The target is an acyl-CoA thioesterase from Cytophagales.

Target sequence: MYSSDVHIRVRYAETDQMGYVYHGNFAAYFEVARTEAFRYLGISYKELEAEGVGMPVGELRVKYRRPARYDDLLRVRMLLRQMPEGSRVLFEYEIYNEADELLTEGSTLMVFVNSSTGRPTAIPQHVLESIRPYFS

Starting minibinder sequence: MPFTLEHLEKLAEAARKYLAKEPELLRAMMALLAALARVMRSGGGGNPALNGAFERAMAEIKAARKRNPKSPALELTKTMARAVQRVYEDLRQ

The two are predicted to dock like this:
């Protein structure tokens, strides 16, 4: 299994009039965690695009357990629980506050695509080999 | 999640498999992985000679890629070297 944590301080602009993080901002928090986790594996989204490979979100799922609020320091965990195969990767996410309470769970099903056609394509070998050490 | 010597051996296995037809890149990559292994076994980051050896091995990866600009293995080599660099940076902190 591969996992990676980032910390995000909730900004005022990310909250609604009740002081709660607007639900749409959790997708952005997941993206930050996913992007940094890939960067740690030596993989840049910019360079994948230069290779003609995109990785759009095919599905987003979010379960909101407790609100996040302005000025919370969130620990956003990305998990890759299974070695990916074919063209799809399931990323899972957990968001904790400073008290280690689980606030939010989620997942993104990412699809590797040929950028010029938008059709699914095999996960690049250099991506698979960077992930493989974390799986038996 | 911590990177281990077992993870490093799996990278070495992948390098032998996917760089088998790229002897200069393979040699440079194996030297880099061996240099990281020595840093890891020393408890990480505290030995200037081992750090220097790692940094020289990283420079050789960049040079070997430059000497082999048409190799189909350039992205694999680049991605592995970057991942290894991130582990090295963590060990030095």
């Amino acid at each position: 299994m591969y996992s990676s944590d980032v910390h995000i301080r909730v900004r005022y602009a990310e909250t609604d009039q009740m002081g709660y993080v607007y639900h749409g901002n959790f997708a952005a928090y997941f993206e930050v965690a996913r992007t940094e986790a890939f960067r740690y594996l030596g993989i840049s989204y910019k360079e994948l695009e230069a290779e003609g490979v995109g990785m759009p979100v095919g599905e987003l799922r979010v379960k909101y357990r407790r609100p996040a609020r302005y000025d919370d320091l969130l620990r956003v965990r990305m998990l890759l629980r299974q070695m990916p195969e074919g063209s799809r990767v399931l990323f899972e996410y957990e968001i904790y506050n400073e008290a280690d309470e689980l606030l939010t769970e989620g997942s993104t099903l990412m699809v590797f695509v040929n950028s010029s056609t938008g059709r699914p394509t095999a996960i690049p070998q250099h991506v698979l080999e960077s992930i493989r050490p974390y799986f038996s | 999640m911590p990177f281990t010597l077992e993870h490093l051996e799996k990278l070495a296995e992948a390098a032998r498999k996917y760089l088998a037809k790229e002897p200069e890149l393979l040699r440079a990559m194996m030297a880099l992985l061996a240099a990281l292994a020595r840093v890891m076994r020393s408890g990480g980051g505290g030995n200037p000679a081992l750090n220097g050896a790692f940094e020289r091995a990283m420079a050789e990866i960049k040079a070997a890629r430059k000497r082999n600009p048409k190799s189909p293995a350039l992205e694999l080599t680049k991605t592995m070297a970057r991942a290894v660099q991130r582990v090295y940076e963590d060990l030095r902190q």

Every structure and binding outcome here is a prediction drawn from a modelled interface, and none has been measured.

What is the binding outcome of mutating the binder's Met1 to Gln? A large predicted reduction. Met1 sits in a loop and rests against the target's Met1, Tyr2 and Tyr134, whereas the Gln candidate has no reliable bound structure. A polar amide may be a poor match for these largely nonpolar neighbours. The starting design is kept.

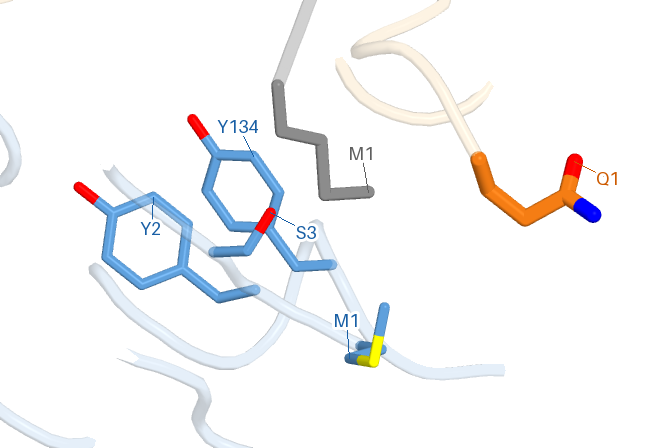
Met1 to Gln, overlaid on the earlier pose, with the old side chain in gray, the new one in orange and target Met1, Tyr2, Ser3 and Tyr134 in blue. The close-ups each come from a single predicted structure, whose polar contacts are dashed; the text goes by what most predictions agree on, which may be fewer bonds.

Should I prioritize Lys78 to Gln when choosing which binders to make? No, deprioritize it; predicted binding falls sharply. Lys78, on the binder's helix 4, forms a salt bridge with target Glu47. Gln can hydrogen bond but carries no charge, so losing that attraction is a likely reason why the candidate cannot be placed with confidence.

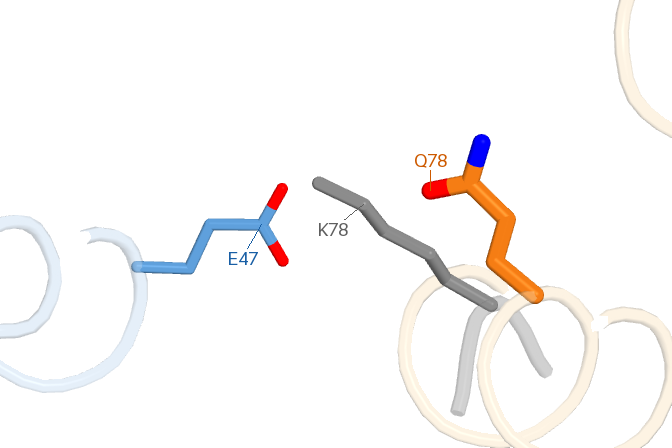
Lys78 to Gln, overlaid on the earlier pose beside target Glu47.

Is the combination of Phe3 to Val, Lys10 to Arg and Leu11 to His an upgrade? No, it is predicted to be a major downgrade. In the starting binder, loop residue Phe3 only grazes target Tyr134. Lys10 and Leu11 on helix 1 lie against target Pro133, and Lys10 also hydrogen bonds to the target backbone at Phe135. No dependable complex emerges after the mutations. Polar His may suit the proline ring less than Leu does, but the three effects cannot be separated.

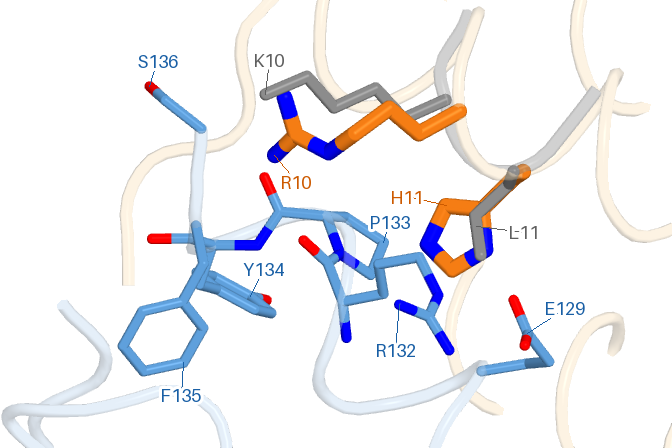
Lys10 to Arg and Leu11 to His, overlaid on the earlier pose near target Pro133, Tyr134 and Phe135.

How do Glu75 to Asp, Arg86 to Trp and Asp90 to Asn together affect affinity for the target? Computed affinity decreases greatly. All three lie on helix 4. Binder Glu75 touches target Glu51 and His126, with its negative charge near those of target Glu47 and Glu51. Binder Arg86 and Asp90 both contact target Tyr40, and Asp90 hydrogen bonds to it. The candidate's placement is uncertain. Asp75 retains the unfavourable charge, while the other mutations may disturb the fit around Tyr40, though none can be blamed individually.

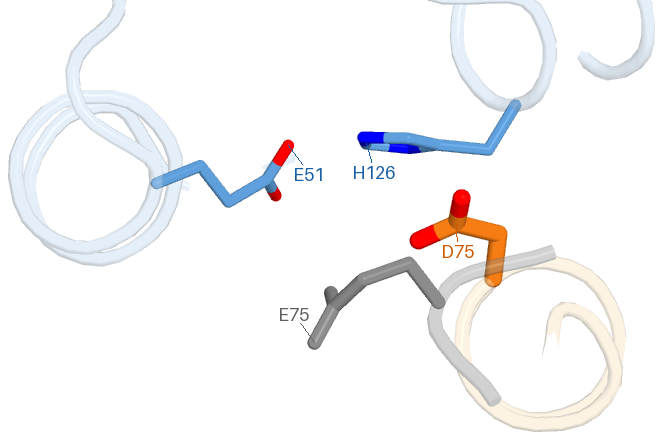
Glu75 to Asp, overlaid on the earlier pose with target Glu51 and His126.

Is complex formation with the target favoured or disfavoured by Thr79 to Leu? Strongly disfavoured, according to the prediction. Thr79 on helix 4 sits against target His126 and hydrogen bonds to it. Leu is larger and has no hydroxyl, so the missing bond, crowding or both could explain why no convincing bound arrangement is found.

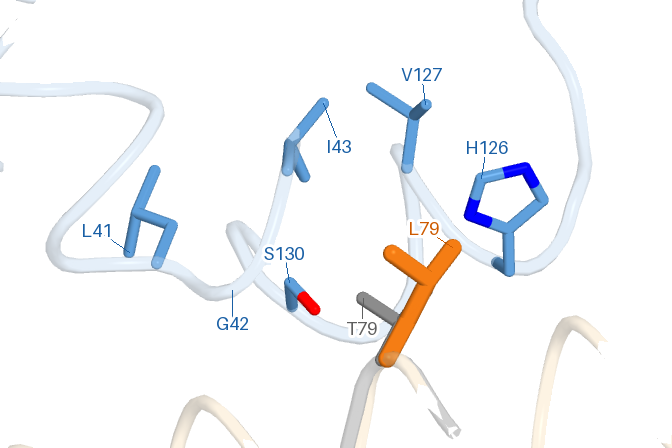
Thr79 to Leu, overlaid on the earlier pose among target Gly42, His126 and Ser130.

What does Leu11 to Phe do to binding? It brings a large predicted reduction. The binder's Leu11 makes a nonpolar contact with target Pro133, and with Phe there the complex is too uncertain to assign contacts. Aromatic rings often stack well on proline, but this space may not accommodate a broad, rigid side chain.

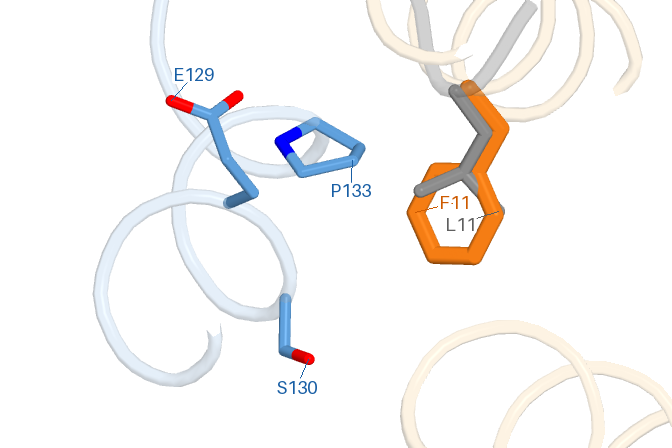
Leu11 to Phe, with target Glu129, Ser130 and Pro133.

Does Lys78 to His deserve priority among the binders to make? No; binding is expected to fall steeply. The binder's Lys78 pairs with target Glu47, while the His candidate has no trustworthy placement. His is shorter and mostly uncharged at neutral pH. Taken with the Gln result, this suggests that the position needs a positive charge with enough reach.

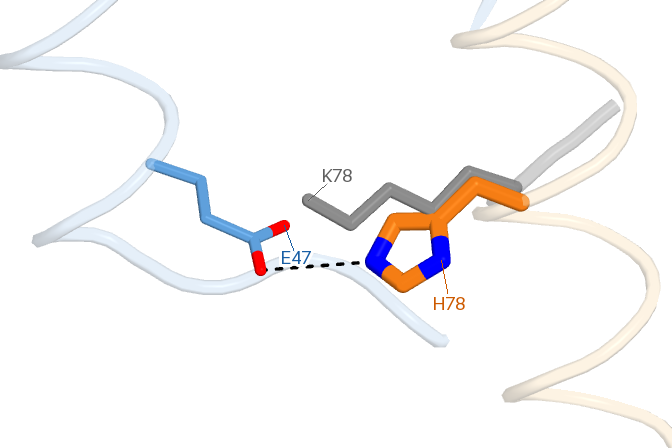
Lys78 to His, with target Glu47.

Is Leu11 to Ile an upgrade? No, a severe downgrade in predicted binding. Leu's contact with target Pro133 again gives way to an unreliable complex. Ile matches Leu in size and is similarly nonpolar, but branches closer to the backbone. Since Phe also fares badly, the exact shape at binder position 11 appears to matter more than hydrophobicity alone.

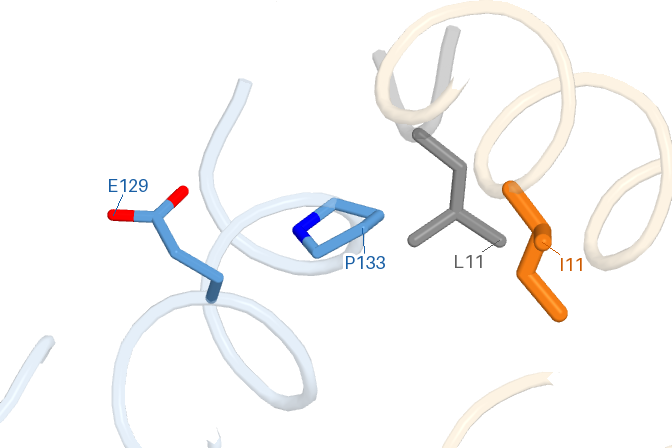
Leu11 to Ile, with target Glu129 and Pro133.

What is the effect on affinity of Met1 to Gln, Arg65 to Ile and Thr79 to Asn? Predicted affinity decreases. Gln1 holds none of Met's contacts, and position 65 on helix 3 has no lasting contact as either residue. Asn79 keeps a hydrogen bond to target His126, adds one to Ser130 and touches Gly42.

Elsewhere, binder Arg82 gains a hydrogen bond to the backbone of target Gly42, and binder Arg86 a salt bridge with target Glu36. On helix 1, however, His7 loses target Pro133 and Tyr18 loses target Gln125. The setback is milder than with Met1 to Gln alone, perhaps because the helix 4 gains partly compensate. The starting design remains the best design so far.

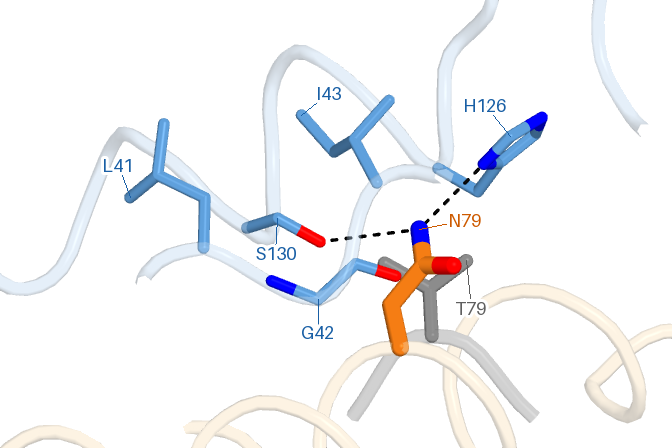
Thr79 to Asn, with target Gly42, His126 and Ser130.

Does Ala14 to Ser favour or disfavour complex formation? It favours it in the model. Ala14 on helix 1 scarcely reaches target Glu129, whereas Ser sits against it and forms a hydrogen bond. The hydroxyl probably helps by giving the carboxylate a partner at little cost in bulk. Binder Met1 also gains contact with target Ser3, including a hydrogen bond between their backbones. Ser14 is carried forward.

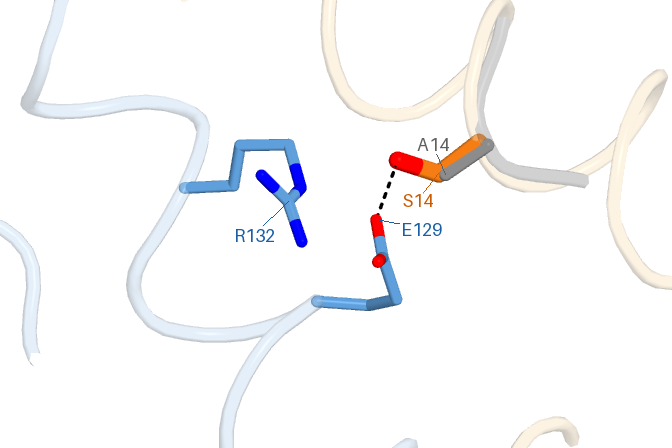
Ala14 to Ser, with target Glu129 and Arg132.

With Ser14 in place, what is the binding outcome of Met1 to Gln? Again a large predicted reduction. In the best design so far, Met1 touches target Met1, Tyr2, Ser3 and Tyr134 and has the backbone bond to Ser3. Gln leaves the bound structure in doubt, so Ser14 apparently cannot offset the cost of an amide here. Met1 stays.

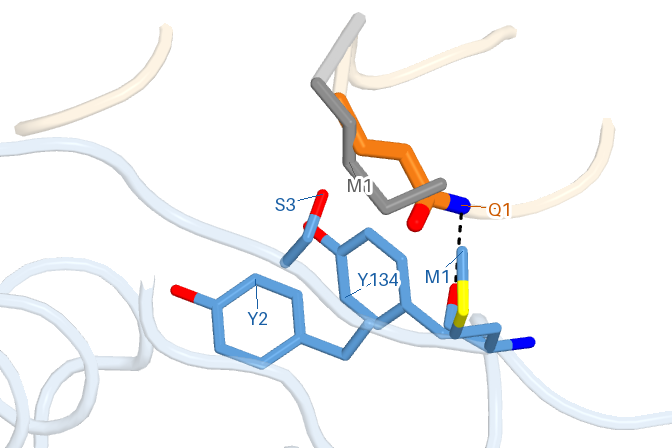
Met1 to Gln, with target Met1, Tyr2, Ser3 and Tyr134.

Should I prioritize a candidate with Leu50 to Val, Glu75 to Ser and Ala83 to Gln? Yes, prioritize it; predicted binding rises. Position 50 on helix 3 has no persistent target contact before or after. Ser75 still touches target His126 but no longer puts a negative charge beside target Glu51. On helix 4, Gln83 keeps Ala's contact with target Leu41 and reaches Ser130, hydrogen bonding to its backbone. Reduced repulsion and the longer reach are both plausible contributors, but neither is tested alone. All three mutations are carried forward.

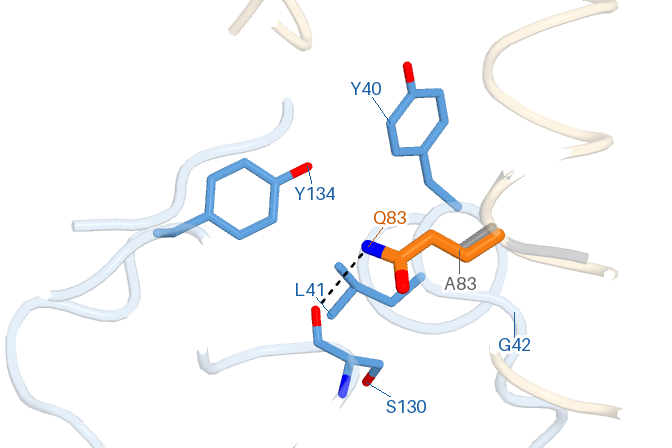
Ala83 to Gln, with target Tyr40, Leu41, Ser130 and Tyr134.

Is Gln83 to His an upgrade? Yes, a predicted upgrade. His gives up Gln's contact and backbone bond with target Ser130, keeps Leu41, and settles against target Tyr40 and Tyr134, hydrogen bonding to the latter. A ring with polar nitrogens seems well suited to tyrosines, offering both a flat surface and a bonding partner. Binder Phe3 also comes to rest on Tyr134. His83 joins the best design so far.

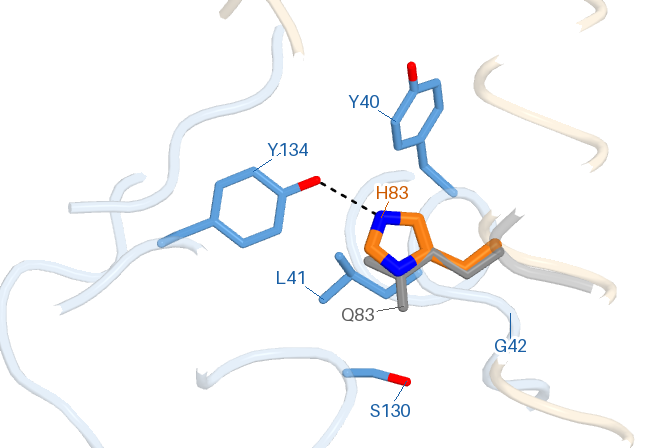
Gln83 to His, with target Tyr40, Leu41, Ser130 and Tyr134.

How does Ser42 to Ala affect the binder's affinity? It has no discernible effect on computed affinity. This binder position on helix 2 makes no sustained contact with the target as either Ser or Ala, which probably explains the indifference. The mutation is not kept.

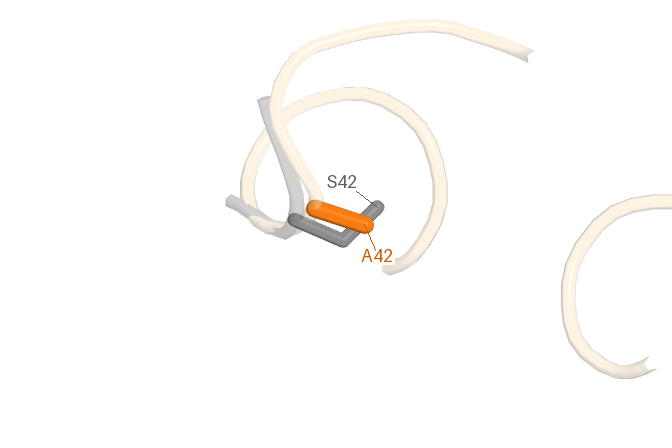
Ser42 to Ala, with no target residue close enough to be drawn.

Is complex formation favoured or disfavoured by Met1 to Gly? Neither; predicted formation is about the same. The binder gives up Met's packing against target Met1, Tyr2, Ser3 and Tyr134, and Gly only brushes Ser3. The contacts do not explain why this costs so little. The Gln results may reflect a penalty for Gln more than a need for Met, or the improved interface may now depend less on this loop. Met1 is retained.

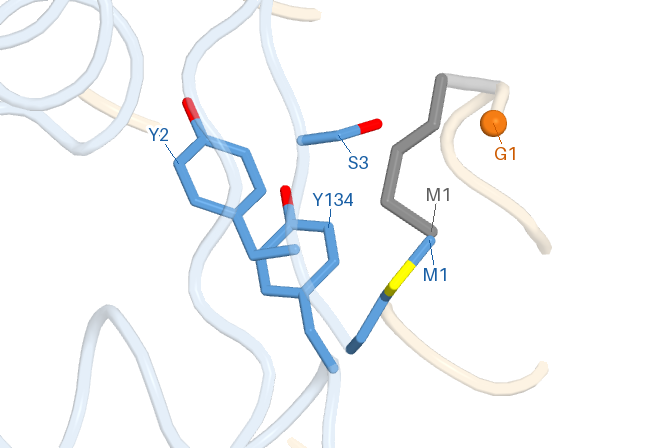
Met1 to Gly, with target Met1, Tyr2, Ser3 and Tyr134.

What happens to binding with Leu76 to Tyr, Arg82 to Glu and His83 to Thr? A large reduction is predicted. On the binder's helix 4, Leu76 contacts target Glu129, Arg82 lies against target Gly42 and forms a salt bridge with Glu47, and His83 engages target Tyr40, Leu41 and Tyr134. The candidate yields no credible complex. Glu82 may repel Glu47, Thr lacks the His ring and Tyr adds bulk, but their shares of the loss are unknown. None is kept.

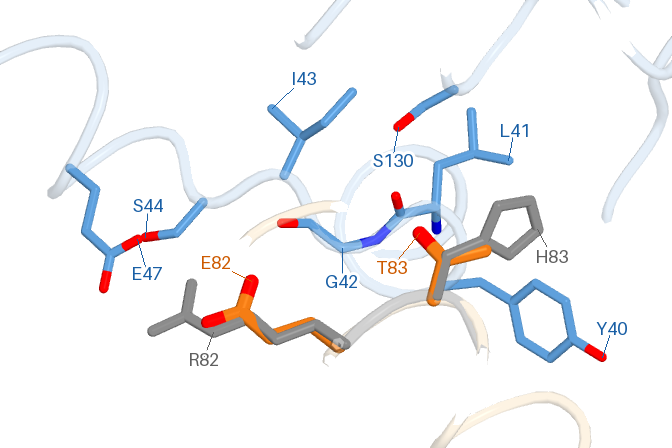
His83 to Thr and Arg82 to Glu, overlaid on the earlier pose near target Tyr40, Leu41, Gly42 and Glu47.

Is Val87 to Phe an upgrade? No, a predicted downgrade. Val87 on helix 4 nestles against target Tyr40, while Phe, despite its size, hardly meets it. Binder His83 also loses Tyr40, and binder Met1 and Phe3 lose target Ser3 and Tyr134, respectively. The larger ring may shift the neighbouring interface out of register. Val87 stays.

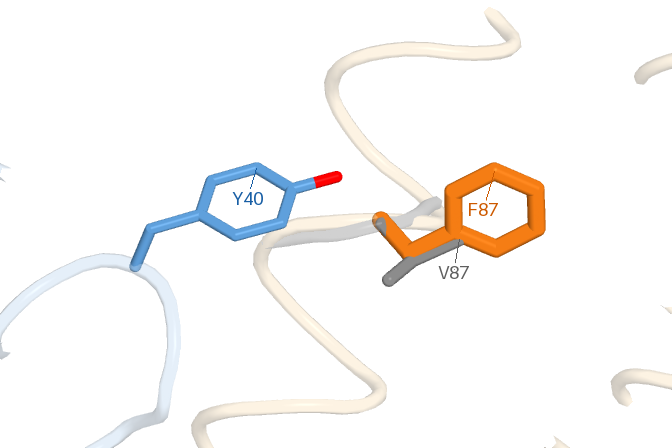
Val87 to Phe, with target Tyr40.

The best design overall is the candidate that introduces His83, and its predicted binding is far better than that of the start. It differs from the start by Ala14 to Ser, Leu50 to Val, Glu75 to Ser and Ala83 to His, and its interface is modelled with confidence.

Final sequence: MPFTLEHLEKLAESARKYLAKEPELLRAMMALLAALARVMRSGGGGNPAVNGAFERAMAEIKAARKRNPKSPALSLTKTMARHVQRVYEDLRQ

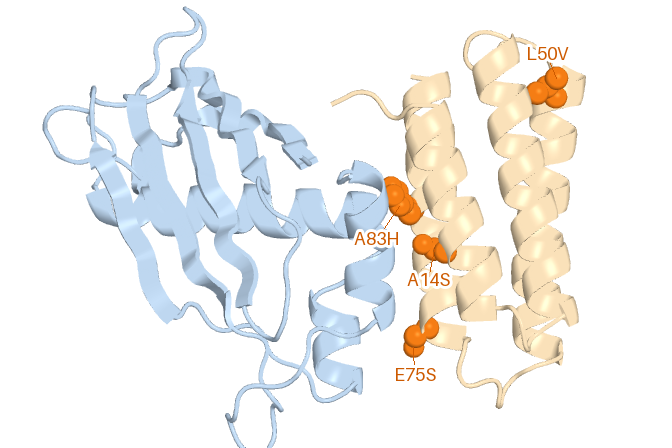
The whole final complex, with the target in pale blue, the binder in pale orange and the side chains that differ from the start as orange spheres.

The predictions favour a binder that holds this target with helices 1 and 4. On helix 1, they prefer Leu at position 11 against target Pro133 and a small hydrogen bond donor, Ser, at 14 beside target Glu129. Binder His7, Lys10 and Tyr18 extend this face, though none is tested alone.

On helix 4, they favour long, positive side chains facing target Glu47, with the evidence clearer for Lys78 than for Arg82. Position 79 appears to want a compact polar residue such as Thr that bonds to target His126. His does best at 83, among target Tyr40, Leu41 and Tyr134, and compact Val87 joins binder Arg86 and Asp90 around Tyr40. Neutral Ser75 plausibly suits the acidic surroundings of target Glu51, although its benefit is seen only in combination.

The predictions argue against removing the positive charge at binder position 78, and probably against reversing it at 82. They also disfavour Phe or Ile at 11, Leu at 79, Phe at 87 and Gln at 1, even though Gly is tolerated at 1 in the best design. Matching charge, shape and hydrogen bonding partners is expected to serve better here than adding hydrophobic bulk.